# Tuning a helical minibinder against BioD

The surface this binder covers combines a leucine-bearing loop, a helix with positively charged side chains and a neighboring loop arginine. It belongs to the ATP-dependent dethiobiotin synthetase BioD of Lysinibacillus sphaericus, and the 68-residue binder meets it mainly with its first two helices.

Target sequence: MQHFWVVGTDTDVGKTFVTTLLMRNLQKQGVRVTPYKPVQTGEVYDGEQAYYFDTAMYEKYSLQLLDRENLNGYSFKEAASPHFAAQLEGQQIDTQQLLKQMQLLQQTWDVVICEGAGGLFVPLDACGETTLLDVIVESKLPVVVVTRTALGTINHTLLTLEALTTRKIEVLGLVFNGDMGSRMEQDNIQTILQYYTLPYMTIPKLEELSDINEYAITGTSLFERLIRRETSIN

Starting binder: SEEEDRRIRFRYLKVFLRDAYQALRAAGNTSAAEREKALKRIAEVMEYYGEYLSEEELQRGVEQVLAE

Predicted starting complex, target first:
Amino acid sequence: MQHFWVVGTDTDVGKTFVTTLLMRNLQKQGVRVTPYKPVQTGEVYDGEQAYYFDTAMYEKYSLQLLDRENLNGYSFKEAASPHFAAQLEGQQIDTQQLLKQMQLLQQTWDVVICEGAGGLFVPLDACGETTLLDVIVESKLPVVVVTRTALGTINHTLLTLEALTTRKIEVLGLVFNGDMGSRMEQDNIQTILQYYTLPYMTIPKLEELSDINEYAITGTSLFERLIRRETSIN
Amino acid sequence: SEEEDRRIRFRYLKVFLRDAYQALRAAGNTSAAEREKALKRIAEVMEYYGEYLSEEELQRGVEQVLAE
Repeated sequence: MQHFWVVGTDTDVGKTFVTTLLMRNLQKQGVRVTPYKPVQTGEVYDGEQAYYFDTAMYEKYSLQLLDRENLNGYSFKEAASPHFAAQLEGQQIDTQQLLKQMQLLQQTWDVVICEGAGGLFVPLDACGETTLLDVIVESKLPVVVVTRTALGTINHTLLTLEALTTRKIEVLGLVFNGDMGSRMEQDNIQTILQYYTLPYMTIPKLEELSDINEYAITGTSLFERLIRRETSIN
Repeated sequence: SEEEDRRIRFRYLKVFLRDAYQALRAAGNTSAAEREKALKRIAEVMEYYGEYLSEEELQRGVEQVLAE
């Protein structure tokens, strides 16, 4: 079985939406799947309870009972870069604890989907000595890269892929999120794929969050790669 | 679809119940603490899937797992 990261080319490319969509579709294929958000920031208050968008999405749309206490490593109130959010609460992010938690989940679940925060070069400590990318490297897990289709995506996507491949991180494929189907967007997608021939999927811009309940991604080259396991084992 | 989700949830009800009942059997003669942990897990599974499945479906899931 193959555990993996969902990382993005930038903040707000839809990592949580894609993680949730992959979780649901893998669950529909009979896979025991848990997402994991190492660091989440930005507490939301709905008038009665505080929650975090990422883990709330996981729980809301899962078809499986998830282990609520192991959906994340850290939760910080301020919507900021992880190192600064931690500093505001007088805490330090212990990356070895994150890796241990991920390893424990891998012993229990068929697939663990680790969701990144922001892009790749996200500081985790005040000194900037450790980034999210360092945790990804040490985890030895492959990645799925979520990106946009709008103007600027070619540059951001190629920079992200270069950073990953330079560090010998396996890229399972690309998710082009929020595609509106324009000729410019189609050209952006094809241009990226000419530089990096990878499995992929394209997700149209969905009008409502609840569309995730009905959206299916089976049959895409990336999803077929994700469900491909060593047969008859496990 | 909601019908497909319901069918998949019933399948996972049984998967998680099977794991919990296996833990209960393993604990039953050796550890009261492990028995209590397994019973709490069964209750958690039943409570979670009770939000999506009928009482009849829940009972059927238990019966099928215990018959294995």

All structures and outcomes here are computed, by predicting each complex and scoring its interface, and none is measured.

## Design 1: R41V

The binder's Arg41, in helix 2, only grazes target Leu65. With valine there, computed binding goes down, and the starting binder remains the current lead. Val41 makes no lasting contact. So little is lost that the contacts hardly explain the drop, though valine's low helix propensity may contribute.

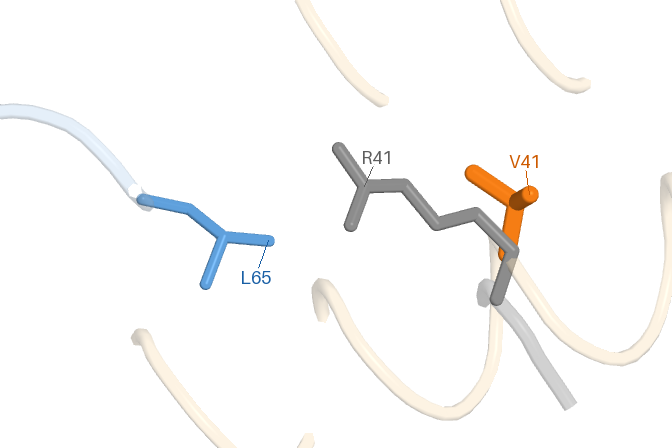
R41V beside target Leu65, with the old side chain gray, the new one orange and target residues blue. In every panel, a dashed line is a polar contact in that particular model; only those that persist from model to model count as bonds in the text.

## Design 2: Y12A+F16D+D19R+Y48W

In helix 1, Tyr12 hydrogen-bonds to target Gln64 and the backbone of Gln27 and Val31, Phe16 rests against target Gln64 and Trp109, and Asp19 forms a salt bridge with target Arg32. In helix 2, Tyr48 hydrogen-bonds to the target backbone at Ser62 and Gln64.

This design comes out ahead in the prediction and becomes the current lead. Ala12 keeps only faint contacts, Asp16 takes over the salt bridge, and Arg19 reaches the backbone of target Thr108 despite the like charge of Arg32 nearby. Trp48 lies across target Leu63, Gln64 and Leu65. Its broad ring may offset the lost hydrogen bonds, but no single mutation can be credited.

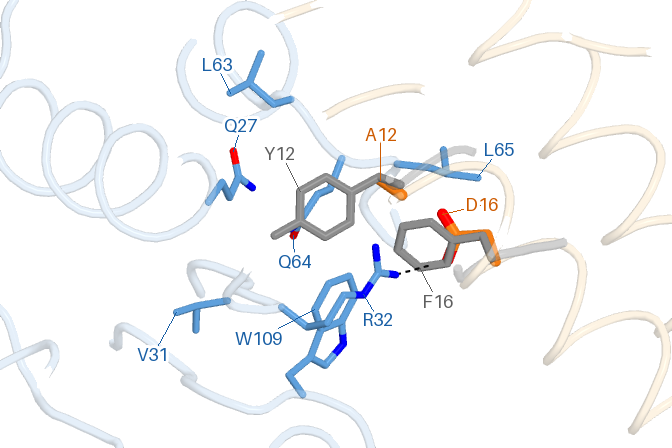
Y12A and F16D with target Gln27, Val31, Arg32, Gln64 and Trp109.

## Design 3: D16Y+R19E+V45I+W48Y

The binder's Asp16 pairs with target Arg32, Arg19 bonds to target Thr108, Val45 skims target Leu65, and Trp48 covers the leucine loop. The variant is far inferior by the score. Glu19 now bridges to Arg32 and both tyrosines bond to the loop backbone, but binder positions 8 and 48 lose their packing against Leu63. Polar contacts may be a poor substitute for that nonpolar coverage.

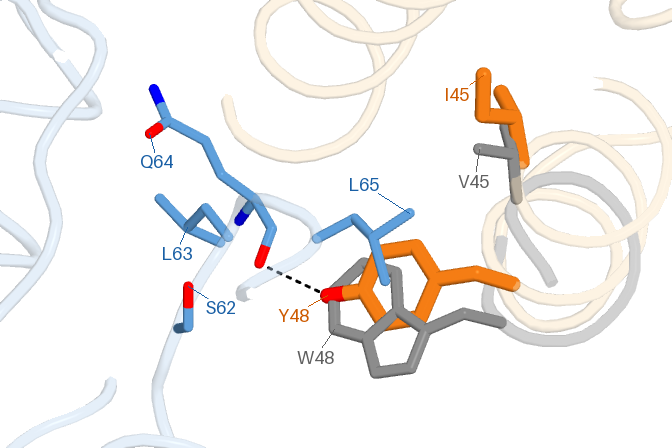
W48Y and V45I along target Ser62, Leu63, Gln64 and Leu65.

## Design 4: D16E

Asp16, the binder's partner for target Arg32, is lengthened by one carbon. The mutation is predicted to be tolerated, with no real gain, and is not kept. Glu16 preserves the salt bridge, suggesting that either acid can serve here.

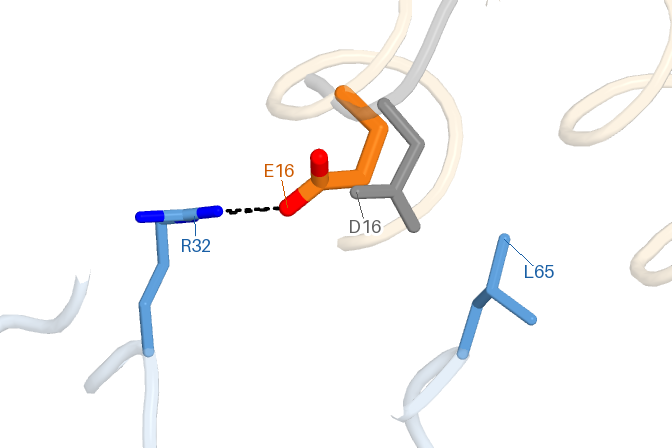
D16E near target Arg32 and Leu65.

## Design 5: I8T

Ile8, in helix 1, sits against target Lys28 and Leu63. Computed binding goes up slightly with threonine, making this the current lead. Thr8 still touches Leu63, binder Asp5 gains a salt bridge to Lys28, and binder Arg19 loses its bond to Thr108. The smaller side chain may give the lysine room to reach the acid.

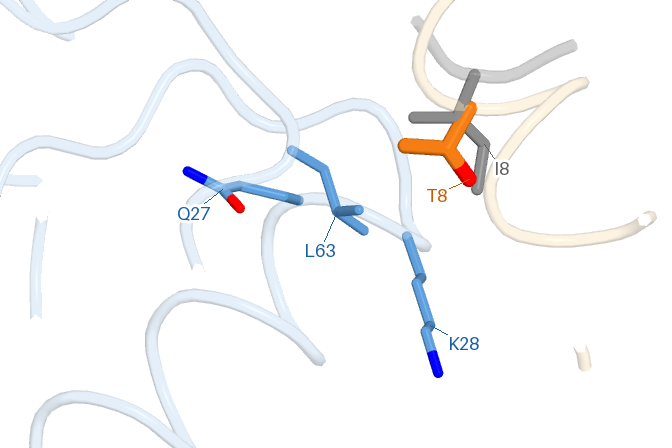
I8T beside target Gln27, Lys28 and Leu63.

## Design 6: D5I+T8L+R11H+R19Y

Along helix 1, Asp5 bridges to target Arg24 and Lys28, Thr8 touches target Leu63, Arg11 bonds to the Lys28 backbone, and Arg19 leans on target Arg32. Replacing them is expected to reduce affinity sharply. Ile5 cannot form salt bridges and His11 loses the backbone bond, while Leu8 meets Lys28 and Tyr19 meets Arg32. Removing polar partners from a positive patch is a plausible cause.

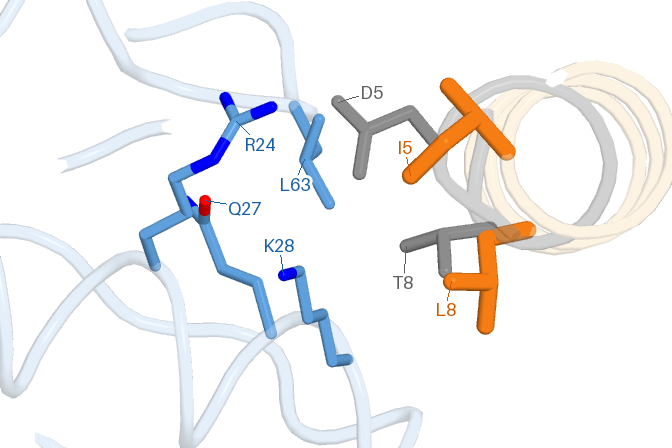
D5I and T8L facing target Arg24, Gln27, Lys28 and Leu63.

## Design 7: E4Q+D16E+R19Q

The binder's Glu4 lies against target Lys28, while its Asp16 and Arg19 both engage target Arg32. This combination comes out far behind in the prediction. Glu16 holds the salt bridge, but both glutamines make only glancing contact. Since D16E alone is neutral in design 4, suspicion falls on E4Q, R19Q or the combination.

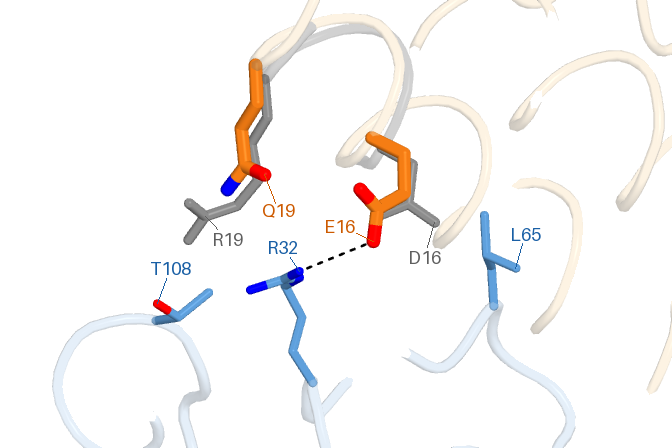
D16E and R19Q with target Arg32, Leu65 and Thr108.

## Design 8: D5V+T8H+R9I+V45I

Binder Asp5, Thr8 and Arg9 surround target Leu63, with Asp5 also making its salt bridges and Arg9 bonding to the backbone of target Ser62. Binder Val45 brushes Leu65. The set is predicted to be severely damaging. The binder can no longer be placed reliably, so new contacts cannot be read, though losing the polar anchors of helix 1 may be responsible.

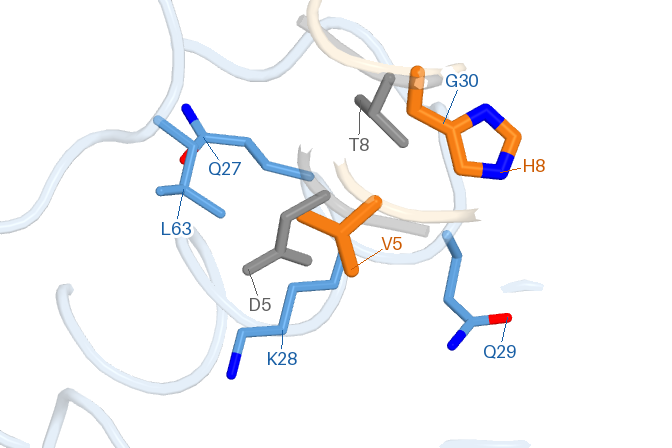
T8H and D5V near target Gln27, Lys28 and Leu63, with the old binder overlaid on the new pose.

## Design 9: T8V+Q22A+E55P

Binder Thr8 touches target Leu63, whereas Gln22 in helix 1 and Glu55 in helix 3 have no persistent target contacts. Computed binding is essentially unchanged, so design 5 remains the current lead. Val8 contacts both Lys28 and Leu63, but binder Asp5 loses its bridge to Lys28, and these effects may cancel.

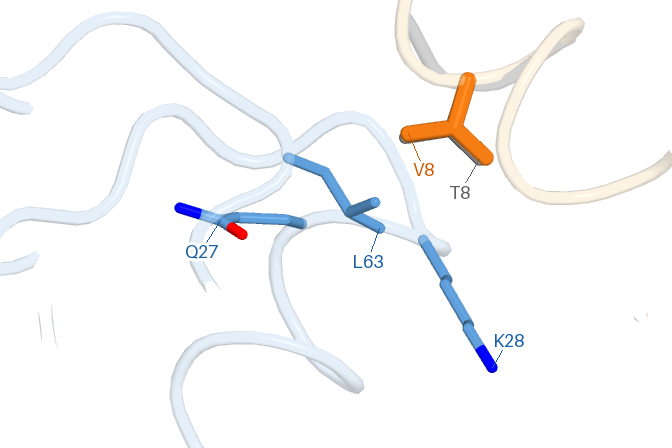
T8V among target Gln27, Lys28 and Leu63.

## Design 10: D16F+R19E+E36R+W48R

The binder's Asp16 and Arg19 meet target Arg32, its Trp48 spans the leucine loop, and its Glu36, in helix 2, has no regular partner on the target. Computed binding goes down steeply, and the binder's position becomes uncertain. Trading the loop's aromatic cover for a positive charge could be costly, although the other mutations may share the blame.

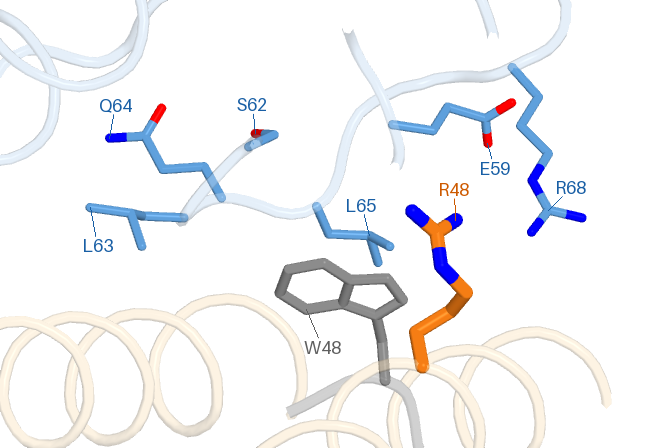
W48R with target Glu59, Leu63, Gln64, Leu65 and Arg68.

## Design 11: T8V+Y21F+E44K

Binder Thr8 contacts target Leu63, Glu44 in helix 2 rests on target Leu65, and Tyr21 in helix 1 makes no lasting target contact. The result is slightly superior by the score and becomes the current lead. Val8 makes the same trade as in design 9, Lys44 still rests on Leu65, and Phe21 stays off the interface. That comparison hints at E44K or Y21F, but the contacts do not explain the gain.

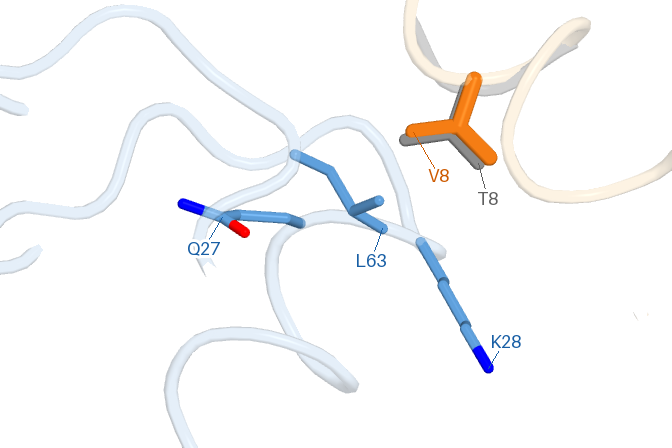
T8V next to target Gln27, Lys28 and Leu63.

## Design 12: V45W

Val45, in helix 2, has only light contact with target Leu65. Tryptophan here is expected to reduce affinity greatly. Trp45 does press against Leu65, but binder Lys44 loses its contact with that leucine and binder Tyr49 loses its bond to the Leu65 backbone. The bulky ring probably displaces its neighbors, a cost that polar contacts gained elsewhere do not appear to repay.

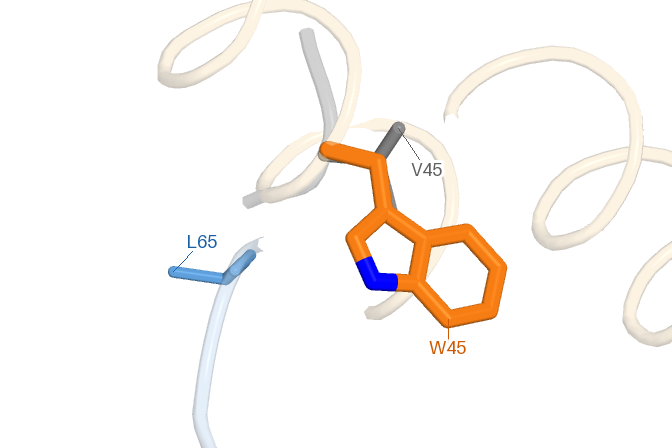
V45W beside target Leu65.

## Design 13: R19W

The binder's Arg19 lies against target Arg32, although both are positive. The tryptophan variant comes out far behind in the prediction, with no dependable binding position to inspect. Arginines can stack despite their charge, and perhaps a large, rigid ring cannot reproduce that fit.

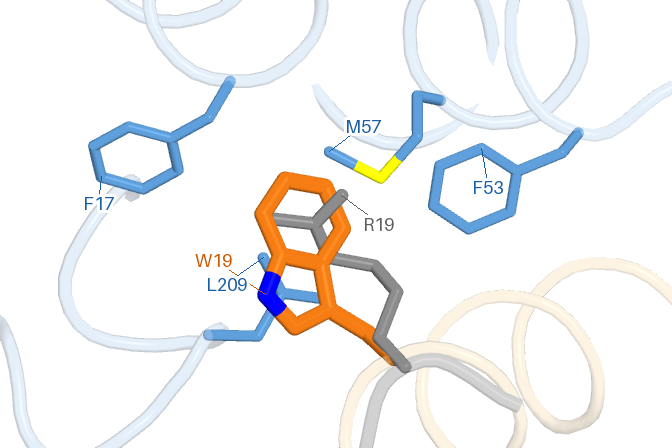
R19W with target Phe17, Phe53, Met57 and Leu209, with the old binder overlaid on the new pose.

## Design 14: S1N

Ser1, at the binder's N-terminus, just reaches target Glu214. Asparagine is level by the score and is not kept. Asn1 only skims target Asn213 and Glu214, so this end probably contributes little, and a restored bond from binder Arg19 to target Thr108 brings no evident gain.

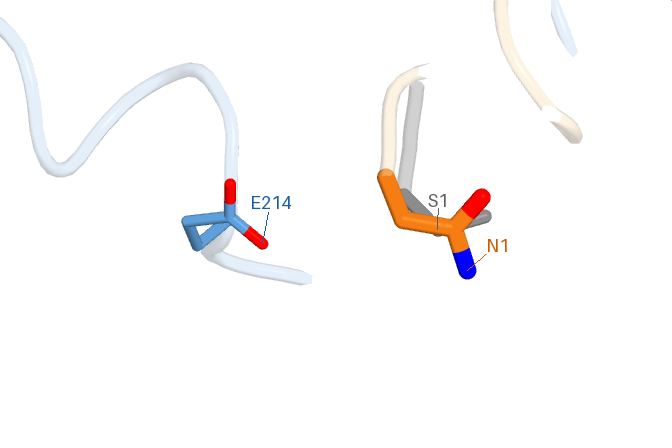
S1N near target Glu214.

## The final binder and what the target wants

Design 11 is the best overall and is far superior to the start by the score, with a confidently predicted interface. It carries I8V+Y12A+F16D+D19R+Y21F+E44K+Y48W.

Final binder: SEEEDRRVRFRALKVDLRRAFQALRAAGNTSAAEREKALKRIAKVMEWYGEYLSEEELQRGVEQVLAE

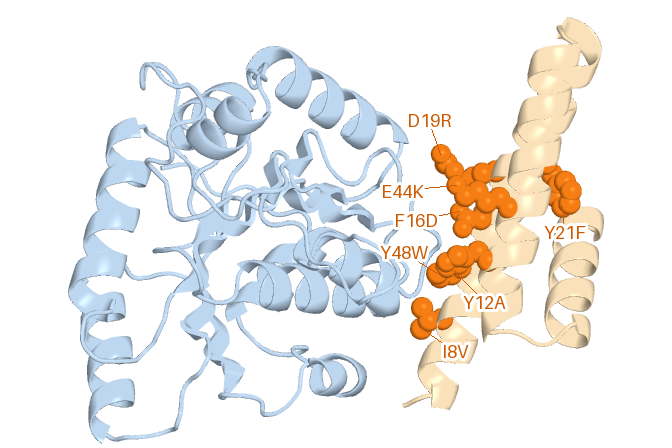
The final complex, with the target pale blue, the binder pale orange and side chains that differ from the start as orange spheres.

The predictions favor nonpolar coverage of the target loop from Leu63 to Leu65. Binder Trp48 spans it, with Lys44 and Tyr49 against Leu65 and Tyr49 also bonding to the backbone. Position 45 does better with valine than with a bulky ring.

On helix 1, they favor acidic Glu4 and Asp5 facing target Lys28 and Arg24, a compact threonine or valine at position 8, and Arg9 against target Leu63. Near target Arg32, they favor an acid at binder position 16 with arginine at 19, although the Asp16 salt bridge is not a steady feature of the final model.

Every design that replaces Arg19, Trp48, Glu4 or Asp5 falls far behind in computed binding, but only Arg19 is replaced on its own, so the other preferences are less certain. The clearest things to avoid, by these predictions, are tryptophan at position 19 or 45 and, less severely, valine at 41.